The target is an FAD-binding domain-containing protein from Actinomycetes, and the sequence used may be a single domain of it. Its site consists mostly of loops, with a few strand residues, and mixes charged side chains with small nonpolar patches.

Target sequence: MITGLDVRYPAGDHPLAGRRVPDATLKTAHGATRVHELLHAARPVLLNLSGNTEVTAAGWTDRVDVVEARSEHDYWPVPVVGEVDAPAALLIRPDGHVAWVADADVPPDVPALRTALSTWFGPAKTVTP

The starting design, a helical minibinder of 63 residues: SLAAMRYFLKNNMSGRLSPEDDIEFADRKLKRYLAKAKSDEERAVIRRYFGENREALMRRAAQ

Predicted complex (target, then binder):
């Protein structure tokens, strides 16, 4: 069993994918916060920074916290890589590693989001159509 | 590109935050799109779309 190691998990080619999420500053309906404040409950977070309704955790809302926010800054610092555009959305595991990410201003890869949700957090609950 | 701009504007009307926050965010995006524009004609299109979006957001704020 590997514990305590800094491991970059596979999650695609995005600079944020598989890395620990930067502690960016966010604005929410309740005021300012930081990404790492969202992780204090040790639950997965689906962070929607674009308002896109296709970014959803339907079927996983019992296990995943869905958070609506705006990034305060246009760029996020990423260790080694440097500054990258703030993403449109992120799925963040309880350990703070990015399992899925959507680029700004392009349609999100919703099938990949659903795959990441099922891979990391189990099958969707049955939802009524 | 103009396609990315239109996609942003369509989705920035979610209403999940205050209209004032959505306006501020859109104003930041406007600056970035204007900086990338390659002609005065493209800048005019960008300003028109963001202007229409801003008016819609302001109407929501006023009820």
């Amino acid at each position: 069993m590997i514990t305590g190691l800094d491991v970059r998990y596979p999650a695609g080619d995005h600079p944020l994918a598989g890395r620990r999420v930067p502690d960016a500053t966010l604005k929410t309906a309740h005021g300012a916060t930081r990404v790492h404040e969202l992780l204090h409950a040790a639950r997965p977070v689906l962070l929607n920074l674009s308002g896109n309704t296709e970014v959803t955790a339907a079927g996983w809302t019992d296990r995943v916290d869905v958070v609506e926010a705006r990034s305060e800054h246009d760029y996020w610092p990423v260790p080694v890589v440097g500054e990258v555009d703030a993403p449109a959305a992120l799925l963040i595991r309880p350990d703070g590693h990015v399992a899925w990410v959507a680029d700004a201003d392009v349609p999100p890869d919703v099938p990949a989001l659903r795959t990441a949700l099922s891979t990391w957090f189990g099958p969707a609950k049955t939802v009524t159509p | 590109s103009l396609a990315a701009m239109r996609y942003f504007l369509k989705n920035n009307m979610s209403g999940r935050l205050s209209p004032e926050d959505d306006i501020e965010f859109a104003d930041r995006k406007l600056k970035r799109y204007l900086a990338k524009a390659k002609s005065d004609e493209e800048r005019a299109v960008i300003r028109r779309y963001f202007g229409e979006n801003r008016e819609a957001l302001m109407r929501r704020a006023a009820q």

Nothing is measured in the laboratory: the structures are predicted, and each effect is judged from the computed interface. Helix 1 of the binder lies against target N52 and D105 to P107, and the following loop covers target G51 and E68 to R70. Helix 2 pairs its charges with target K27, R70, D74, D85 and D105. Each variant is built on and compared with the best design so far, called the reference.

With the loop substitution R16→L, predicted binding is unchanged. The arginine rests against target G51 and E68 and forms a salt bridge with the latter. Leucine keeps both neighbours without the charge, suggesting that the bridge is dispensable here. The starting design remains the reference.

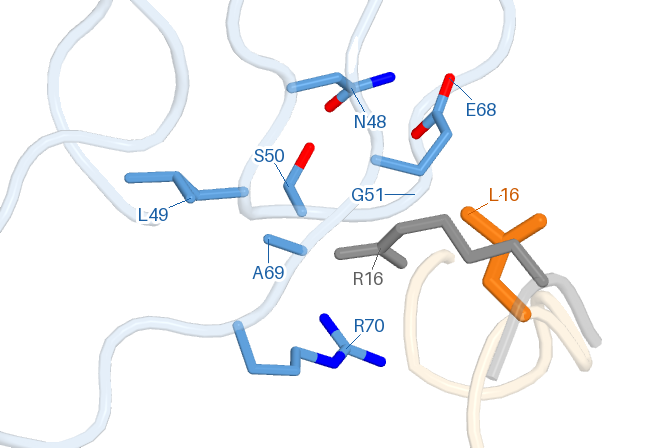
R16→L near target G51 and E68, with the old side chain in gray, the new one in orange and target residues in blue. Each close-up shows one of several predicted models, with close polar atoms joined by dashes; only those that persist from model to model count as bonds in the text.

Combining Y7→N, R16→M, F25→Y and D27→E makes predicted binding weaker. In the reference, binder Y7 covers target D105 to P107, R16 pairs with target E68, and F25 leans on target R70, while D27 has no lasting contact. The variant cannot be placed reliably, and no single substitution can be blamed.

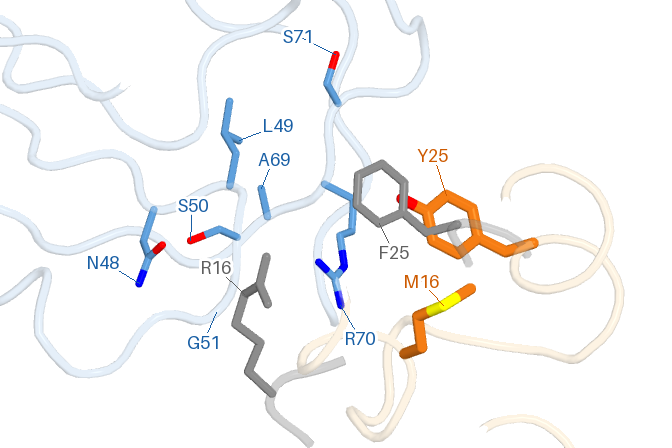
R16→M and F25→Y, with the variant overlaid on the earlier pose, near target G51 and R70.

D22→R, in helix 2, reduces predicted binding. The aspartate forms a salt bridge with target R70, so the reversal would bring positive charges together. Repulsion is a plausible cause, although the variant's placement is uncertain.

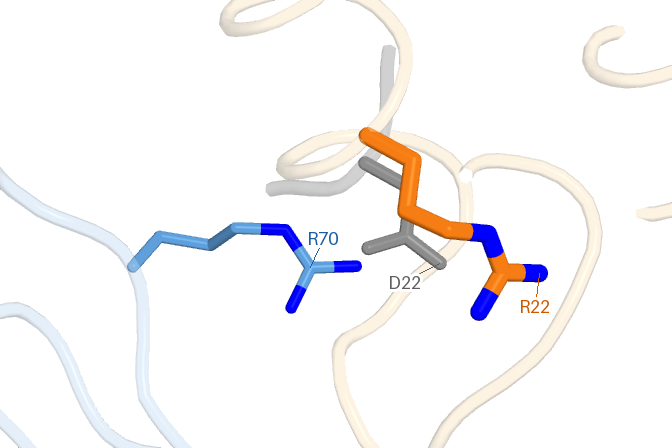
D22→R beside target R70.

For Y7→R, K10→E, R16→P and F25→Y together, the predicted effect is strongly negative. Binder K10 has no stable partner, but the other positions meet target D105 to P107, E68 and R70. Proline may distort the binder's loop, and arginine may suit target V106 and P107 poorly, but there is no dependable structure to confirm either idea.

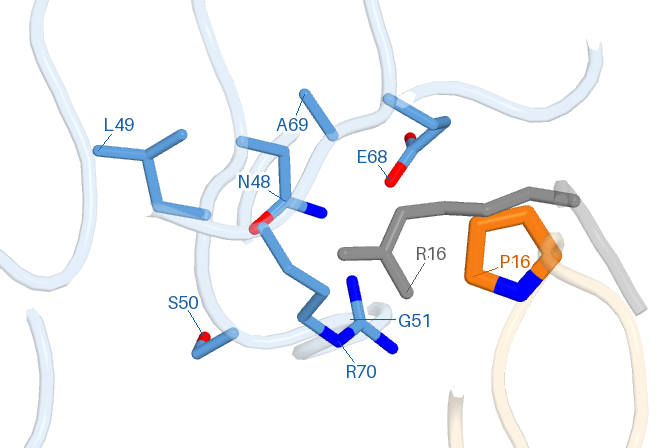
R16→P near target G51, E68 and R70.

Predicted binding is much weaker with R16→E, L17→W, R28→M and Y33→F. These remove the groups that form salt bridges with target E68 and D74 and a hydrogen bond with target D105. They also put a bulky ring where binder L17 fits among target T28, A29, A69 and R70. Any of these could matter, and the new arrangement is unresolved.

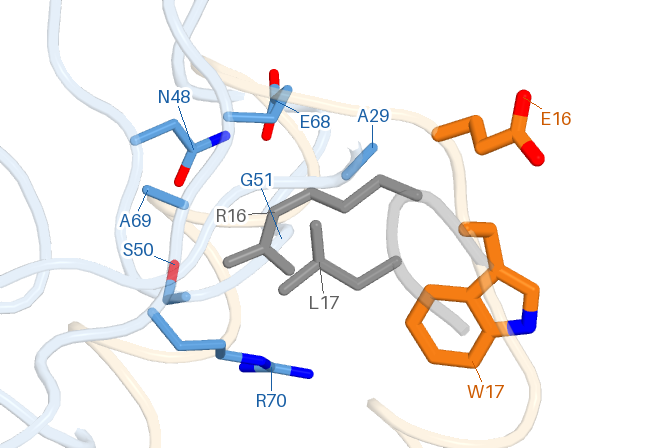
L17→W and R16→E, with the variant superimposed on the earlier pose, near target A29, E68 and R70.

The variant carrying Y7→F, R16→Y, L17→K and R32→Y has greatly reduced predicted binding. Lysine brings a charge into the nonpolar seat of binder L17, the departing arginines take away salt bridges to target E68 and D85, and phenylalanine lacks a hydroxyl to offer target N52. These possible costs cannot be separated, and no trustworthy pose emerges.

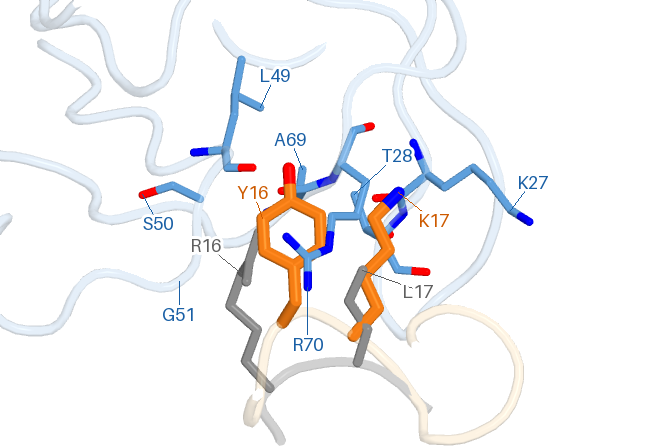
R16→Y and L17→K, with the variant overlaid on the earlier pose, near target T28, G51 and R70.

With D21→L, in helix 2, predicted binding is improved. The aspartate forms a salt bridge with target K27, whereas leucine lies against both K27 and its neighbour T28. Nonpolar contact along the lysine's hydrocarbon stem may be worth more than an exposed charge pair, especially as binder E24 still pairs with that lysine. Binder L17 loses its contact with target A29. This variant becomes the reference.

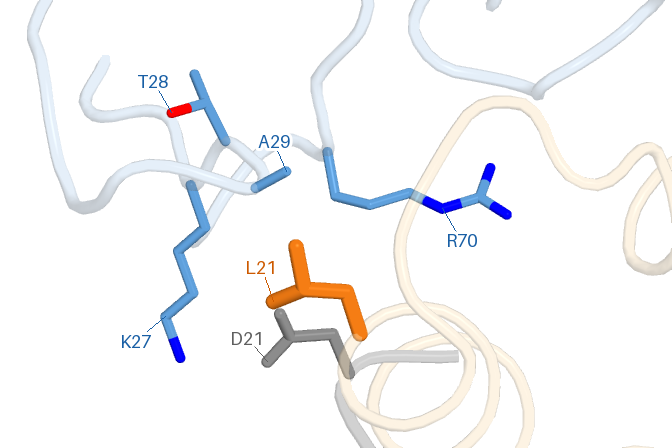
D21→L beside target K27, T28 and A29.

Y7→L, in helix 1, makes predicted binding stronger. Leucine gives up the hydrogen bond to target N52 but stays against target D105, V106 and P107, a patch that seems to suit a compact aliphatic group. Binder L17 regains target A29, while binder F8 eases away from target D105. The reference now carries L7 and L21.

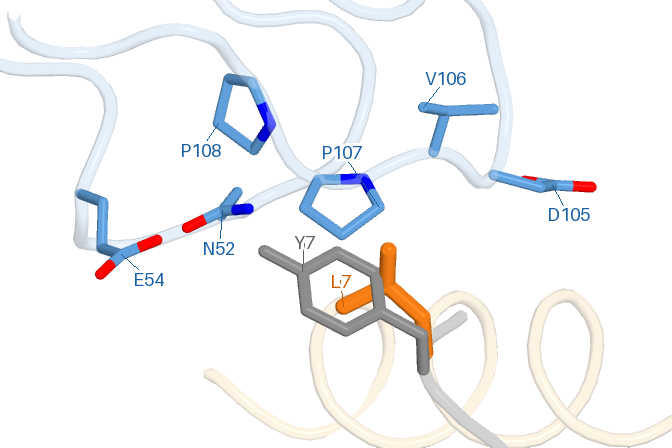
Y7→L among target N52, D105, V106 and P107.

R16→M on its own has a strongly negative predicted effect. In this reference the arginine touches target G51, T53 and E68, keeping its salt bridge, and with methionine the binder has no well-defined placement. Since leucine is tolerated in the starting design, lost charge alone is an incomplete explanation, and the surrounding sequence may matter.

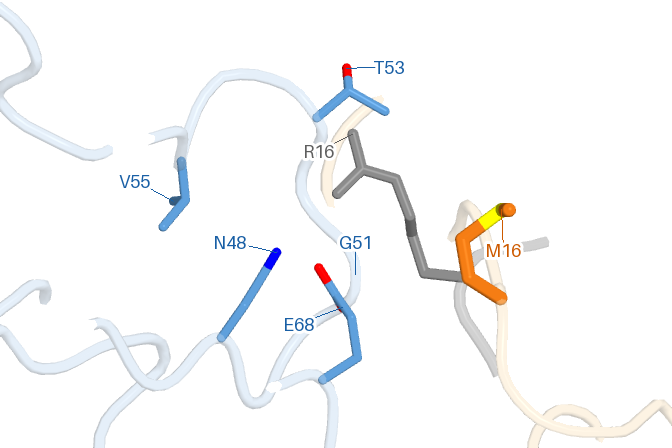
R16→M near target G51, T53 and E68.

After F8→R, in helix 1, predicted binding is much weaker. The phenylalanine only grazes target D105, and the arginine settles against target A104. Meanwhile binder L7 and K29 lose their contact and salt bridge, respectively, with target D105, and binder R28 no longer rests against target D74. The cost appears to come from disturbing other interactions.

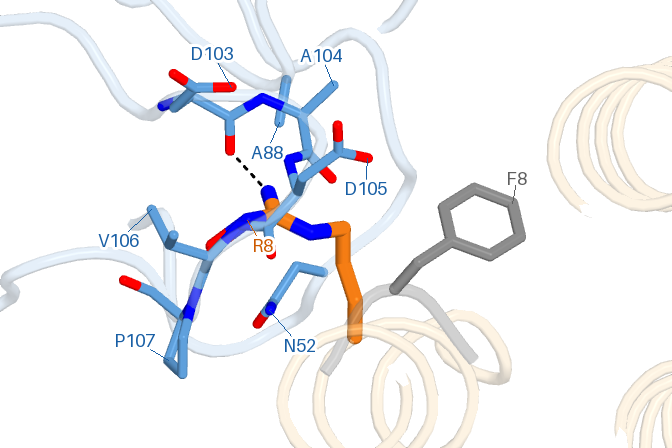
F8→R, with the old binder overlaid on the new pose, near target A104 and D105.

Together, L17→A, F25→L, K29→R and Y33→Q sharply reduce predicted binding. The first two shrink side chains that flank target R70, and the others alter the binder's salt bridge and hydrogen bond donors to target D105. Both regions may suffer, but the modelled complex is too uncertain to show which.

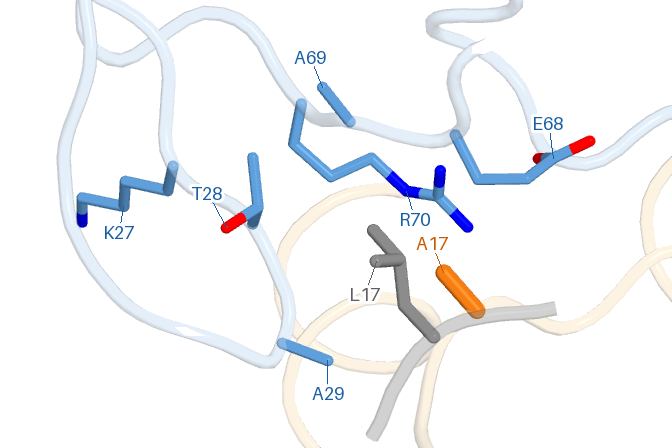
L17→A among target T28, A29, A69 and R70.

The predicted effect of L7→A is strongly negative. Alanine keeps no persistent contact with target D105, V106 or P107, all of which leucine reaches. Leucine's advantage over tyrosine therefore seems to reflect fit, with enough bulk still needed to span the gap.

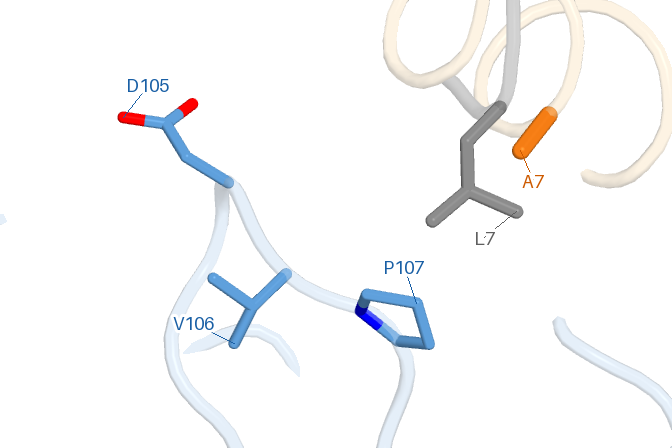
L7→A facing target D105, V106 and P107.

Y49→E, in helix 3, leaves predicted binding unchanged. Neither side chain engages the target steadily, consistent with a position outside the interface. The reference keeps its tyrosine.

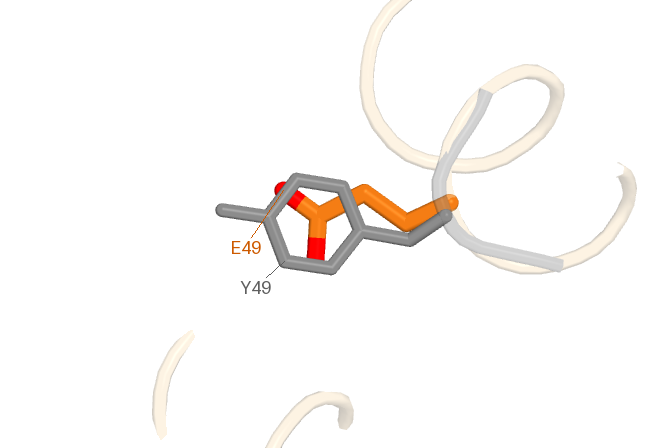
Y49→E, with no target residue near enough to draw.

With L7→K, F8→Q, N12→A and R32→A, predicted binding is far weaker. Lysine puts a charge at the patch around target V106 and P107, and glutamine replaces a ring at the edge of the interface. The alanines remove side chains that bond to target R70, Y75 and D85. The binder's position becomes uncertain, and the individual contributions are unknown.

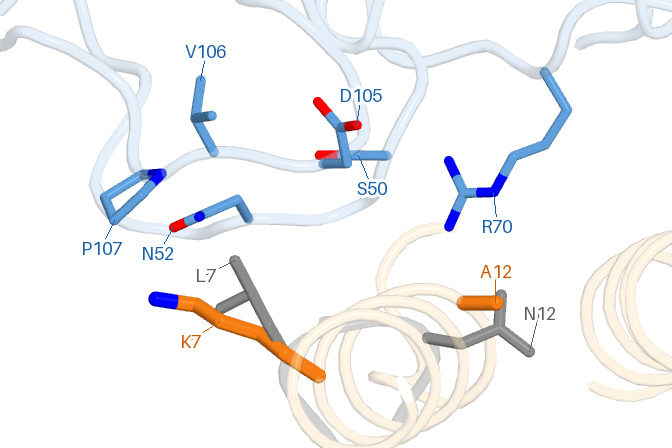
L7→K and N12→A near target N52, R70 and D105 to P107.

Y33→L, in helix 2, greatly reduces predicted binding. The tyrosine donates a hydrogen bond to target D105, which leucine cannot do. No reliable pose is found, so the loss may reflect the missing hydroxyl, the missing ring or both.

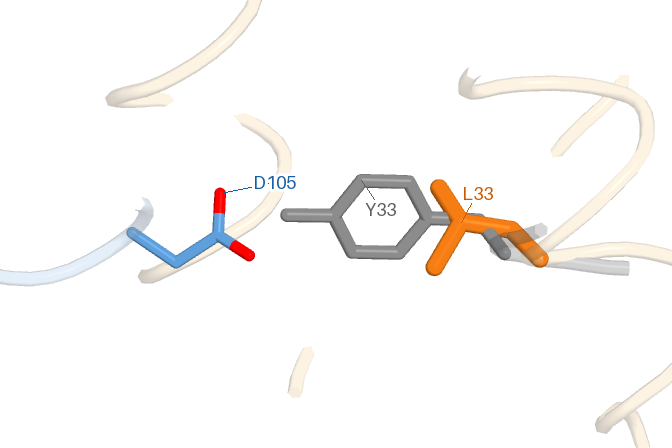
Y33→L beside target D105.

Predicted binding is unchanged by D22→E. Glutamate preserves the salt bridge with target R70, although binder N12 loses its hydrogen bond to that arginine and binder L17 and L21 lose touch with target T28. Charge appears to matter more than length here. The substitution is not carried forward.

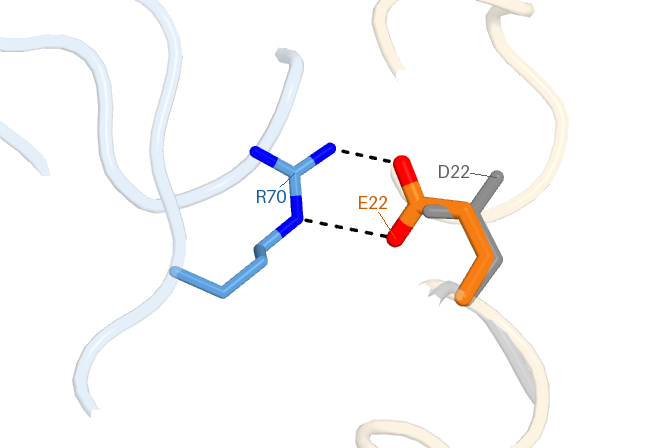
D22→E beside target R70.

The combination of A4→R, R16→M, Y49→E and N53→H has a positive predicted effect. Binder R4, in helix 1, touches target D105 as the alanine does, and may add electrostatic attraction, though no salt bridge is seen. Binder M16 lies against target G51 and E68, without the arginine's bridge or its contact with target T53. Binder E49 and H53, in helix 3, make no lasting contact. Alone, R16→M is strongly unfavorable and Y49→E neutral, and the contacts do not explain why the set helps. All four substitutions enter the reference.

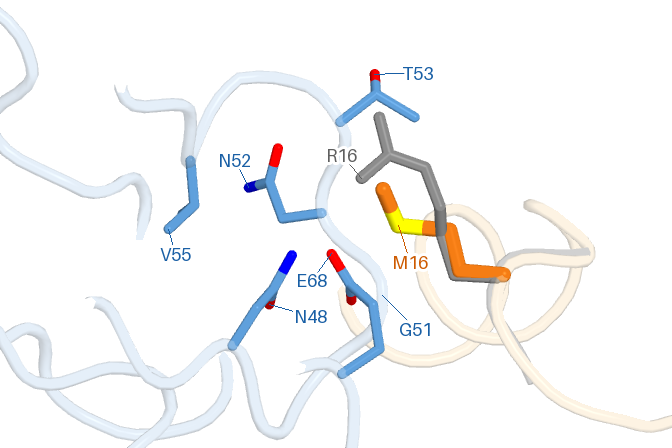
R16→M near target G51, T53 and E68.

D22→G makes predicted binding weaker. Glycine has no side chain to pair with target R70, and binder M16 also slips off target G51. Glycine may loosen the helix too, but the arginine and glutamate variants point to negative charge as the main requirement. The reference keeps D22.

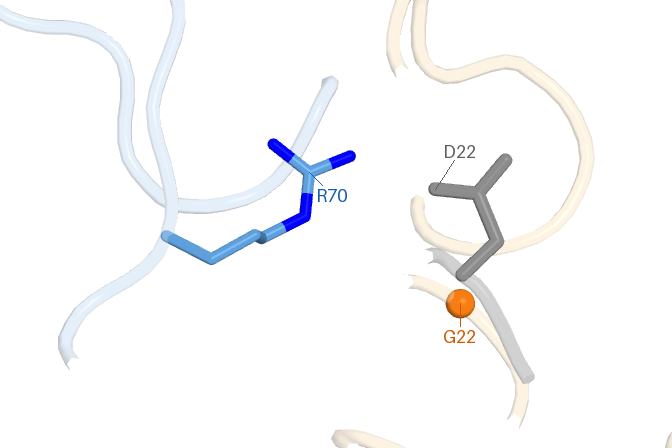
D22→G beside target R70.

The best design overall carries A4→R, Y7→L, R16→M, D21→L, Y49→E and N53→H. Its predicted binding is much stronger than that of the starting design, and its interface is modelled with confidence.

Final sequence: SLARMRLFLKNNMSGMLSPELDIEFADRKLKRYLAKAKSDEERAVIRREFGEHREALMRRAAQ

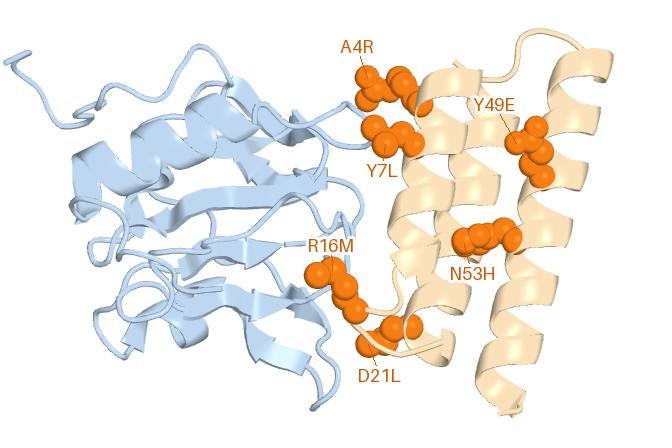
The final complex, with the target in pale blue, the binder in pale orange and side chains that differ from the start as orange spheres.

Against this target, the predictions favor medium-sized nonpolar side chains set within a network of complementary charges. Leucine suits binder position 7, against target D105 to P107, and position 21, against target K27. Binder position 22 needs an acid, either aspartate or glutamate, for target R70, and position 33 favors a tyrosine that hydrogen-bonds to target D105. Binder L17 and F25 flank target R70, while binder R28, K29 and R32 pair with target D74, D105 and D85. Keeping these five is prudent, although they are changed only in combinations. Binder position 16 accepts a nonpolar residue in some sequence contexts but not in others. The predictions argue against shrinking binder position 7 to alanine, placing arginine at position 8, removing or reversing the charge at position 22, and exchanging the tyrosine at position 33 for leucine.